Mutating a nanobody against a bacterial aminotransferase

The target is an aminotransferase, or possibly one domain of it, from the Terrabacteria group.

Target sequence: MRYLRDKAHTLEIMKLHADILAPKFNVVSQWLNRELKSLGIAHWNDPSGGYFVSLYVLPGTAKRVWQLCKQAGVVLTGAGATYPYRNDPTDSNLRIAPSLPPVEELEKAMEVLTTSVKLAALEKLMQE

Starting nanobody (VHH) sequence: EVQLVESGGGLVQAGGSLRLSCVASGIISNFKEIAWYRQPPGNERDWVATIFNKVSKYADSVKGRFTVSRDNAKNTLYLQMNSLEPEDTATYYCWDKEREIWGQGTLVTVSS

Predicted complex (target, then binder):
Amino acid sequence: MRYLRDKAHTLEIMKLHADILAPKFNVVSQWLNRELKSLGIAHWNDPSGGYFVSLYVLPGTAKRVWQLCKQAGVVLTGAGATYPYRNDPTDSNLRIAPSLPPVEELEKAMEVLTTSVKLAALEKLMQE
Amino acid sequence: EVQLVESGGGLVQAGGSLRLSCVASGIISNFKEIAWYRQPPGNERDWVATIFNKVSKYADSVKGRFTVSRDNAKNTLYLQMNSLEPEDTATYYCWDKEREIWGQGTLVTVSS
Repeated sequence: MRYLRDKAHTLEIMKLHADILAPKFNVVSQWLNRELKSLGIAHWNDPSGGYFVSLYVLPGTAKRVWQLCKQAGVVLTGAGATYPYRNDPTDSNLRIAPSLPPVEELEKAMEVLTTSVKLAALEKLMQE
Repeated sequence: EVQLVESGGGLVQAGGSLRLSCVASGIISNFKEIAWYRQPPGNERDWVATIFNKVSKYADSVKGRFTVSRDNAKNTLYLQMNSLEPEDTATYYCWDKEREIWGQGTLVTVSS
């Protein structure tokens, strides 16, 4: 574990990371708005505290969304794009961490994620 | 600046019913995902139920007895509690998960 030397250096590194991350957060935002915003099956906030988007899906479907993403291939490998929030009895929270994959891989991951959210929501709503 | 205010608690006999309300106020008034928690005397807060839009999930201990619903026009969340048992005695809180805001709580006492 590396400790940074001072707060000014840490802030400089954070600014550099923000410049690199802005296109990636734009990709995430565009996919979520285009695919999910009007459906009433999910909501999200843009990054609070830095590098994540918190995605909230229908109660009881977050683990299912994660499973569907995993079944669709490597969308979850190393990318850290989504994972269920630990200790979440509602089973509704996923975190999207867009920082590591290239934009092209992030586009594919977001397509799979938003499709998985829709499918999990349909499964849940068909049950009741 | 969302504030949550619970009401409807009180003393009720076992087998009885109560309806709790949680009213949201402030500039942002449209709740997306809201939960009920309860804290029995001397214990930690336990999750009871959550609703997002029209979909809900319940703790096993209350399933079939409690129903969560909402009235979006009034920014109000309801918890209908039926077939109450002494073990349901607790202070009940509503919780806005996204904003991490708790209400003040309303006490429910179920006597045997």

The target's site spans loops (Gly40 to Ala42, Val57 to Gly60, Pro89 to Ser92), strands (His43, Asn45, Tyr56) and part of a helix (Lys124, Leu125). Numbering runs sequentially along each chain, without an antibody scheme, and all mutations are in the binder. Every structure and outcome here reflects how a computational model sees the interface, and none is a laboratory measurement. The starting design is the first running best.

1. What does F52H/S56F/E98Q do to the starting design? Prediction: The calculation strongly disfavors it. Binder Phe52 originally rests against target Ile41 to His43 and Val57 to Pro59, a largely nonpolar patch that may suit histidine less well. Binder Ser56 only grazes the target, and Glu98 lies against target His43. The variant has no reliable placement, so its new contacts are unknown.

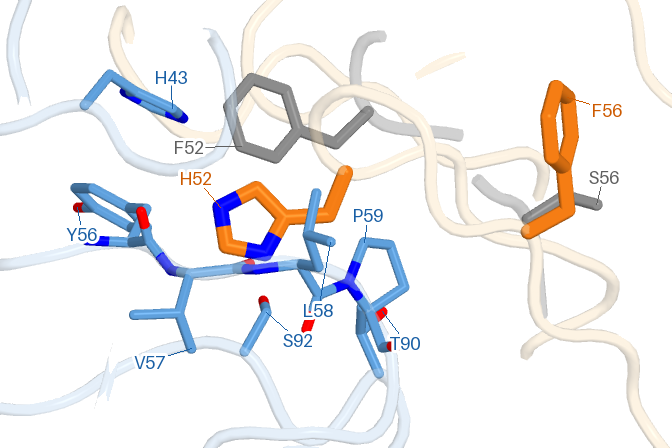
F52H/S56F overlaid on the earlier pose, with old side chains gray, new ones orange and target residues, including His43, Leu58 and Pro59, blue. Only one of the repeated predictions is pictured each time, with dashes for its possible hydrogen bonds; the text follows the consensus of the predictions, so the two can differ.

2. How does F52R/N53E/S56E fare? Prediction: It is predicted to diminish binding sharply. Arginine brings charge to the patch that binder Phe52 covers, and the mutation of Asn53 replaces a residue hydrogen-bonded to the backbone of target Gly40. No dependable pose emerges, perhaps because these new CDR2 charges are costly to bury.

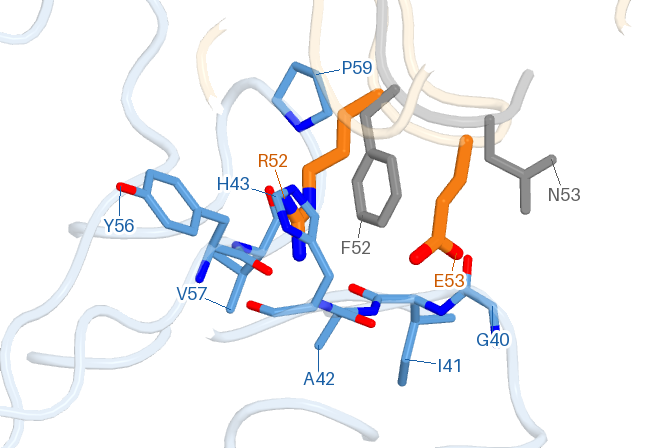
F52R/N53E on the earlier pose, near target Gly40, Ile41 and His43.

3. What follows from F52Q/V55A? Prediction: The predicted effect is strongly negative. Binder Val55 sits against target Leu58, Pro59 and Lys124. Shortening it while making position 52 polar plausibly removes too much nonpolar surface around target Pro59, and the binder's position becomes uncertain.

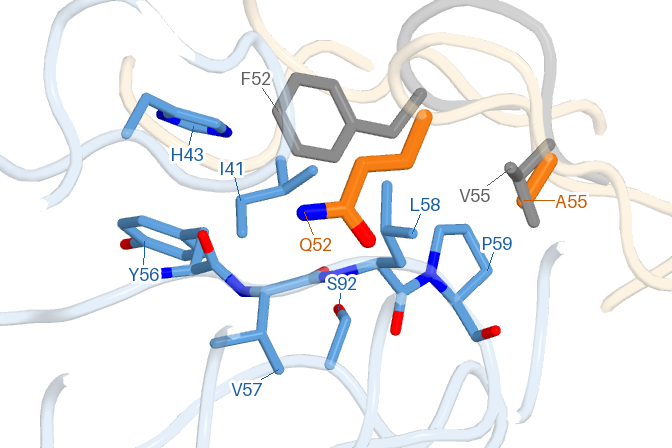
F52Q/V55A on the earlier pose, beside target Val57, Leu58 and Pro59.

4. How does E33D/F52G/S56T compare with the running best? Prediction: It is predicted to be very harmful. Binder Glu33 starts with a hydrogen bond to target Ser92, and glycine leaves nothing in place of the Phe52 ring. The missing ring is a likely cause of the unresolved pose, though this round cannot separate the mutations.

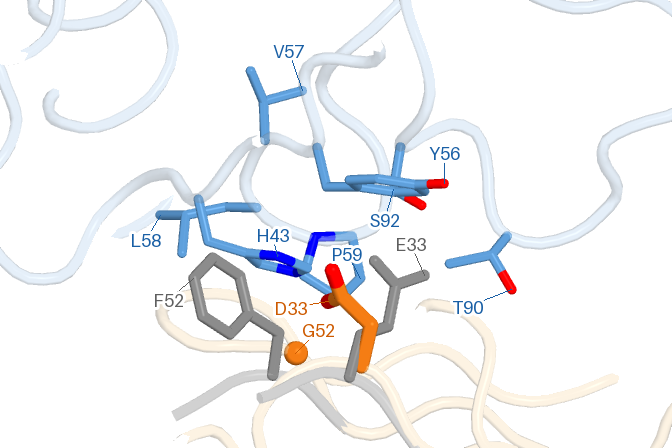
F52G/E33D on the earlier pose, with target His43, Pro59 and Ser92.

5. What is the effect of N53Y/V55H/K97A? Prediction: It is heavily disfavored by the calculation. Binder Lys97 leans on target Tyr56 and forms a salt bridge with target Asp88, which alanine cannot do. Bulkier rings at binder positions 53 and 55 may also crowd CDR2, but there is no trustworthy pose to confirm this.

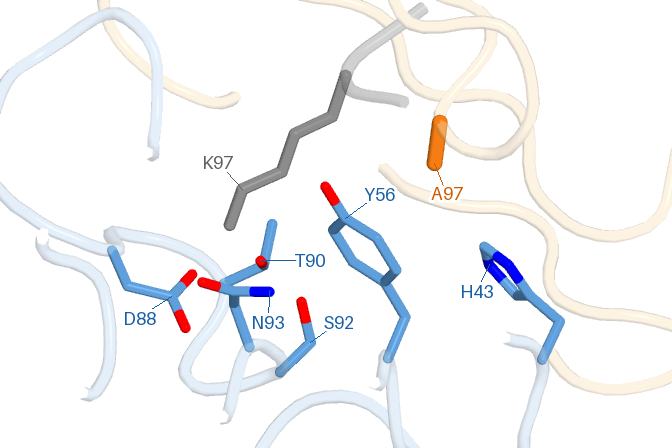
K97A with target Tyr56, Asp88 and Ser92.

6. What happens with T50S/F52Y/S56F? Prediction: Binding is predicted to diminish greatly. Binder Thr50 touches and hydrogen-bonds to target Thr90. Serine drops its methyl group, tyrosine adds a hydroxyl to the ring at 52, and phenylalanine adds bulk at 56. Any of these could explain why the complex no longer settles into a clear arrangement.

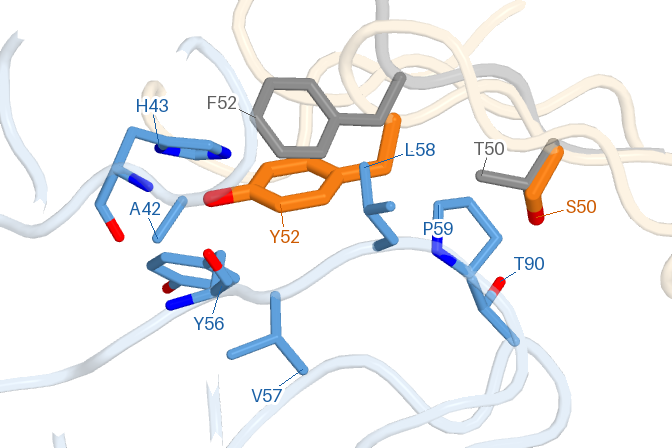
F52Y/T50S on the earlier pose, near target His43, Pro59 and Thr90.

7. How does E33D/N53A fare? Prediction: It is favored by the calculation and becomes the running best. Binder Asp33 touches and hydrogen-bonds to target His43, whereas the longer Glu33 bonds to target Ser92. Binder Ala53 gives up the hydrogen bond to target Gly40. Elsewhere, binder Trp47, Thr50 and Phe52 gain contact with target Thr90, Pro59 and Gly40, respectively, while binder Thr50 loses its hydrogen bond and Lys97 its salt bridge. A closer fit may outweigh the lost polar links, though neither mutation can be credited alone.

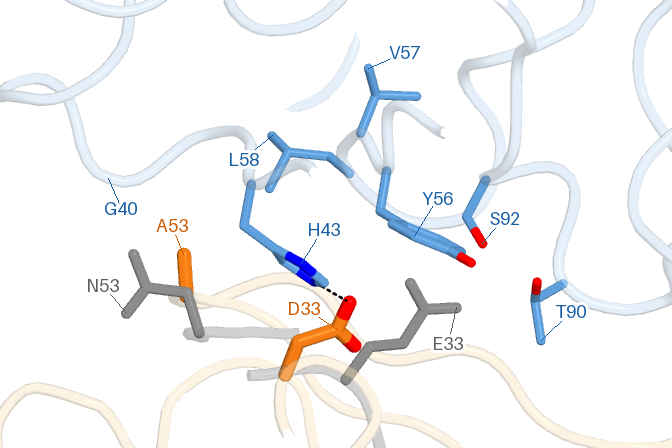
E33D/N53A with target Gly40, His43 and Ser92.

8. What does D33L/V55E do? Prediction: The predicted effect is steeply negative. Leucine cannot keep binder Asp33's hydrogen bond to target His43. Glutamate at 55 might pair with target Lys124, but it also puts charge where valine meets target Pro59. The variant cannot be placed with confidence.

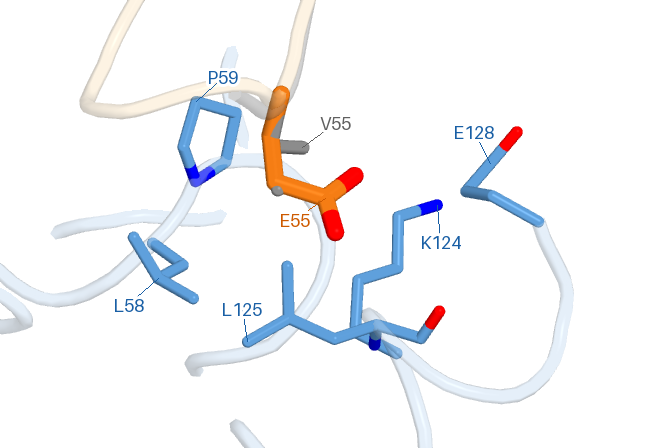
V55E on the earlier pose, beside target Leu58, Pro59 and Lys124.

9. What follows from I28S/K97R/E98V? Prediction: It is predicted to boost binding and is carried forward as the running best. Binder Arg97, like the lysine before it, lies against target His43 and Tyr56 and hydrogen-bonds to target Ser92. Binder Val98 keeps glutamate's contact with target His43, and neither residue at 28 touches the target steadily. These unchanged contacts do not explain the gain.

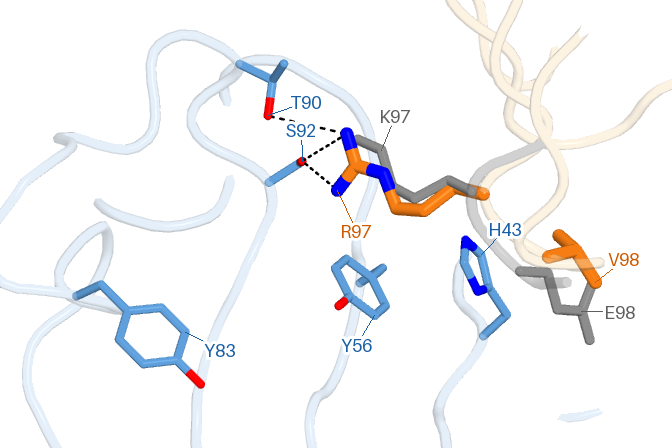
K97R/E98V with target His43, Tyr56 and Ser92.

10. How does T50N/R97S/V98D compare with the running best? Prediction: The calculation disfavors it by a wide margin. Binder Thr50 now only brushes the target. Serine is probably too short to replace Arg97 across target His43, Tyr56 and Ser92, and aspartate puts a charge at 98. No convincing pose remains.

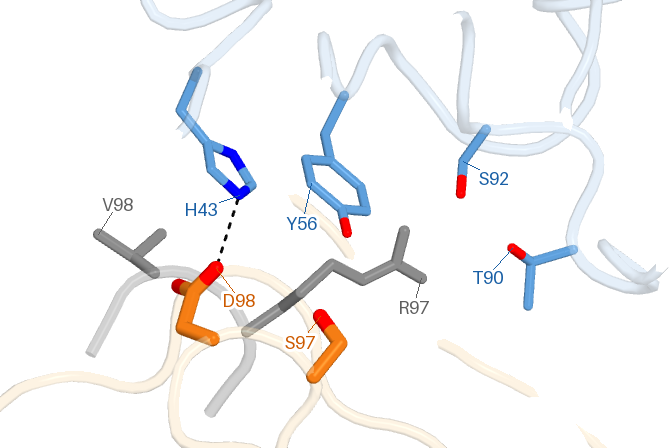
R97S/V98D with target His43, Tyr56 and Ser92.

11. What happens with F52R/R97L/V98S? Prediction: This set is predicted to be highly harmful. All three original binder residues touch target His43, and leucine cannot supply arginine's side-chain hydrogen bonding. Disturbing CDR2 and CDR3 together may be why the placement turns unreliable.

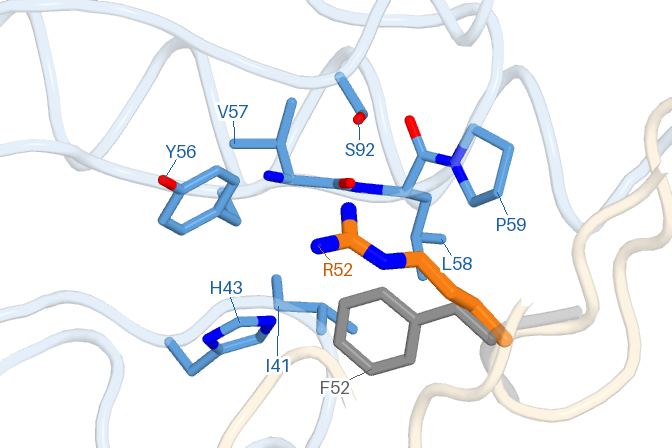
F52R on the earlier pose, near target Ile41, His43 and Leu58.

12. What is the effect of T50E/F52Y/K57R? Prediction: It is predicted to diminish binding severely. Binder Lys57 lies along target Pro59, Gly60 and Thr90 and hydrogen-bonds to the backbone of target Pro89. The swaps at 52 and 57 are conservative, yet the pose becomes doubtful. Their extra size or the new charge at 50 could be responsible.

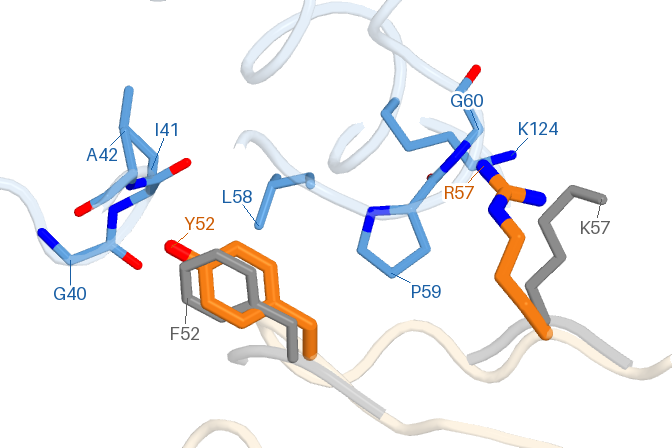
F52Y/K57R on the earlier pose, with target Ile41, Pro59 and Gly60.

13. How does D33G/F52N/R97Y fare? Prediction: Its predicted effect is large and negative. Binder Asp33, Phe52 and Arg97 all meet target His43. Glycine removes a hydrogen-bonding side chain, asparagine offers little nonpolar surface, and tyrosine replaces a flexible cation with a rigid ring. No clear binding mode is found.

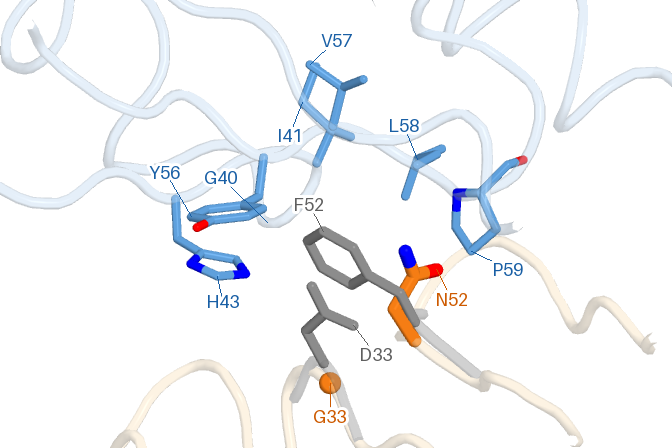
F52N/D33G on the earlier pose, beside target His43, Tyr56 and Val57.

14. What does D33P/E100D do? Prediction: It is strongly disfavored by the calculation. Binder Asp33 and Glu100 hydrogen-bond to target His43 and Asn45, respectively. The variant adopts a different pose, in which neither new residue keeps a steady contact. Proline may distort CDR1, and the shorter aspartate may lack the reach.

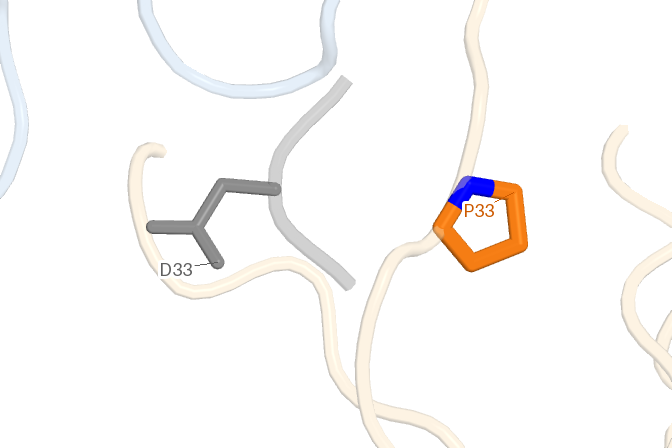
D33P with the earlier binder overlaid on the variant's pose, where no target residue is near enough to draw.

15. What follows from D33Q/F52V? Prediction: The pair is predicted to be very harmful. Glutamine lengthens and neutralizes the binder side chain that bonds to target His43. Valine is nonpolar but probably too small to span the two target loops that Phe52 touches. The resulting pose is uncertain.

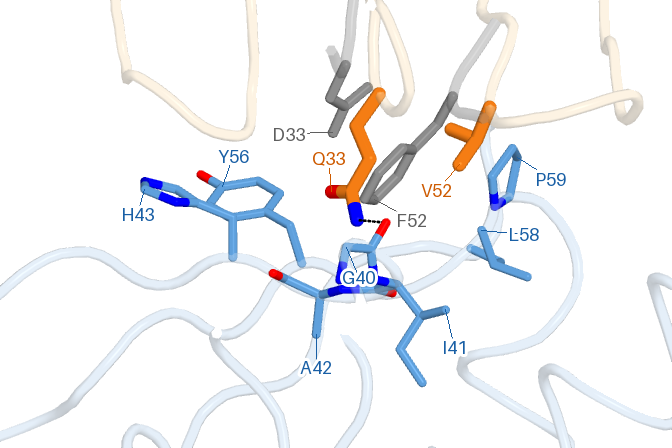
F52V/D33Q with target Gly40, His43 and Pro59.

16. What happens with K32V/F52V/R97N? Prediction: Binding is predicted to diminish substantially. Binder Lys32 only skims target Ala42 and His43. Losing the ring at 52 and arginine's reach toward target Tyr56 and Ser92 therefore seems the likelier reason that no firm pose appears.

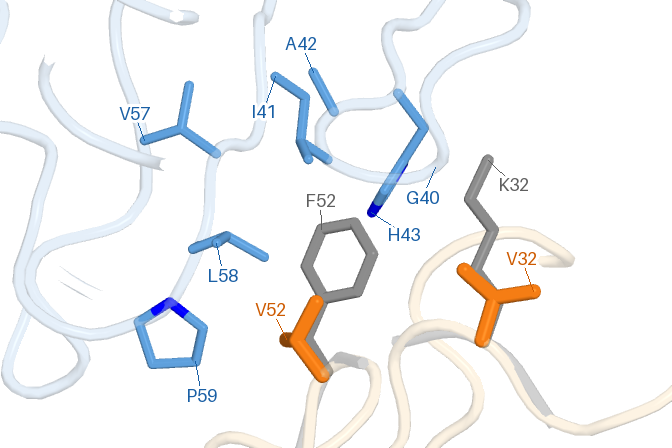
F52V/K32V on the earlier pose, near target Ala42, His43 and Leu58.

17. How does F52L/V55M compare with the running best? Prediction: The calculation heavily disfavors it. Binder Phe52 and Val55 both contact target Pro59, and both replacements stay nonpolar, yet the variant lacks a reliable fit. This suggests that shape matters here as well as hydrophobicity.

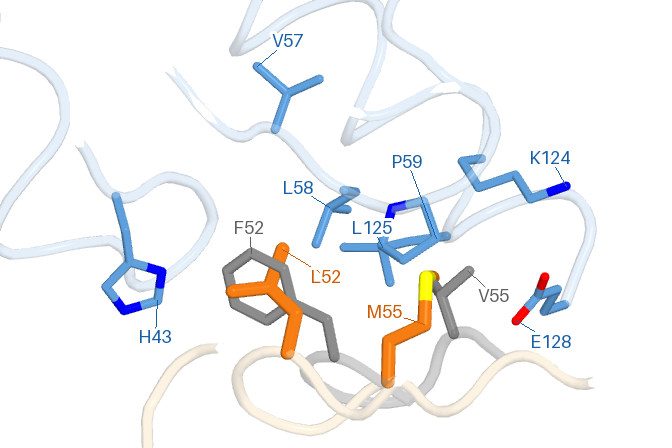
F52L/V55M with target Leu58, Pro59 and Lys124.

18. What is the effect of K32I/F52V/R97Y? Prediction: The predicted effect is strongly negative. Binder Lys32 makes little contact, but valine again shrinks position 52, and tyrosine may not reproduce Arg97's hydrogen bond to target Ser92. The pose is too uncertain to reveal new contacts.

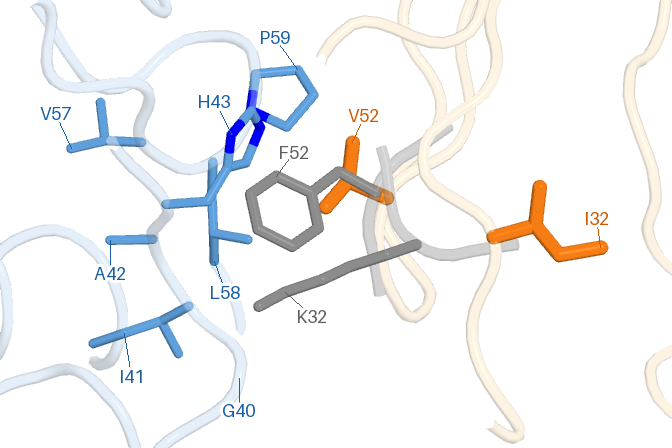
F52V/K32I on the earlier pose, beside target Ile41, His43 and Pro59.

The overall best is the design from round 9, carrying I28S/E33D/N53A/K97R/E98V. The calculation favors it strongly over the start, with moderate confidence in its interface.

Final sequence: EVQLVESGGGLVQAGGSLRLSCVASGISSNFKDIAWYRQPPGNERDWVATIFAKVSKYADSVKGRFTVSRDNAKNTLYLQMNSLEPEDTATYYCWDRVREIWGQGTLVTVSS

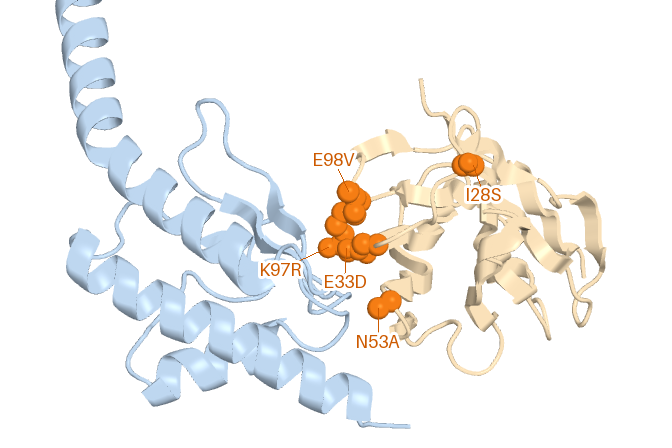
The final complex, with the target pale blue, the binder pale orange and side chains that differ from the start as orange spheres.

The predictions favor a binder with phenylalanine at 52, spanning target Gly40 to His43 and Val57 to Pro59. Every replacement tried there fares far worse, although always alongside other mutations. Around target His43, they favor a short hydrogen-bonding acid at binder position 33, as paired with Ala53, and a long basic residue at 97 that also reaches target Tyr56 and Ser92, with Val98 beside it.

The favored design also keeps compact, nonpolar Val55 against target Pro59, aromatic Trp47 and long, basic Lys57 against the target's Pro89 loop, and Glu100 hydrogen-bonded to target Asn45. The predictions argue against combinations that shrink position 52 or make it polar, remove the acid at 33 or the base at 97, or put charge or bulk at 55.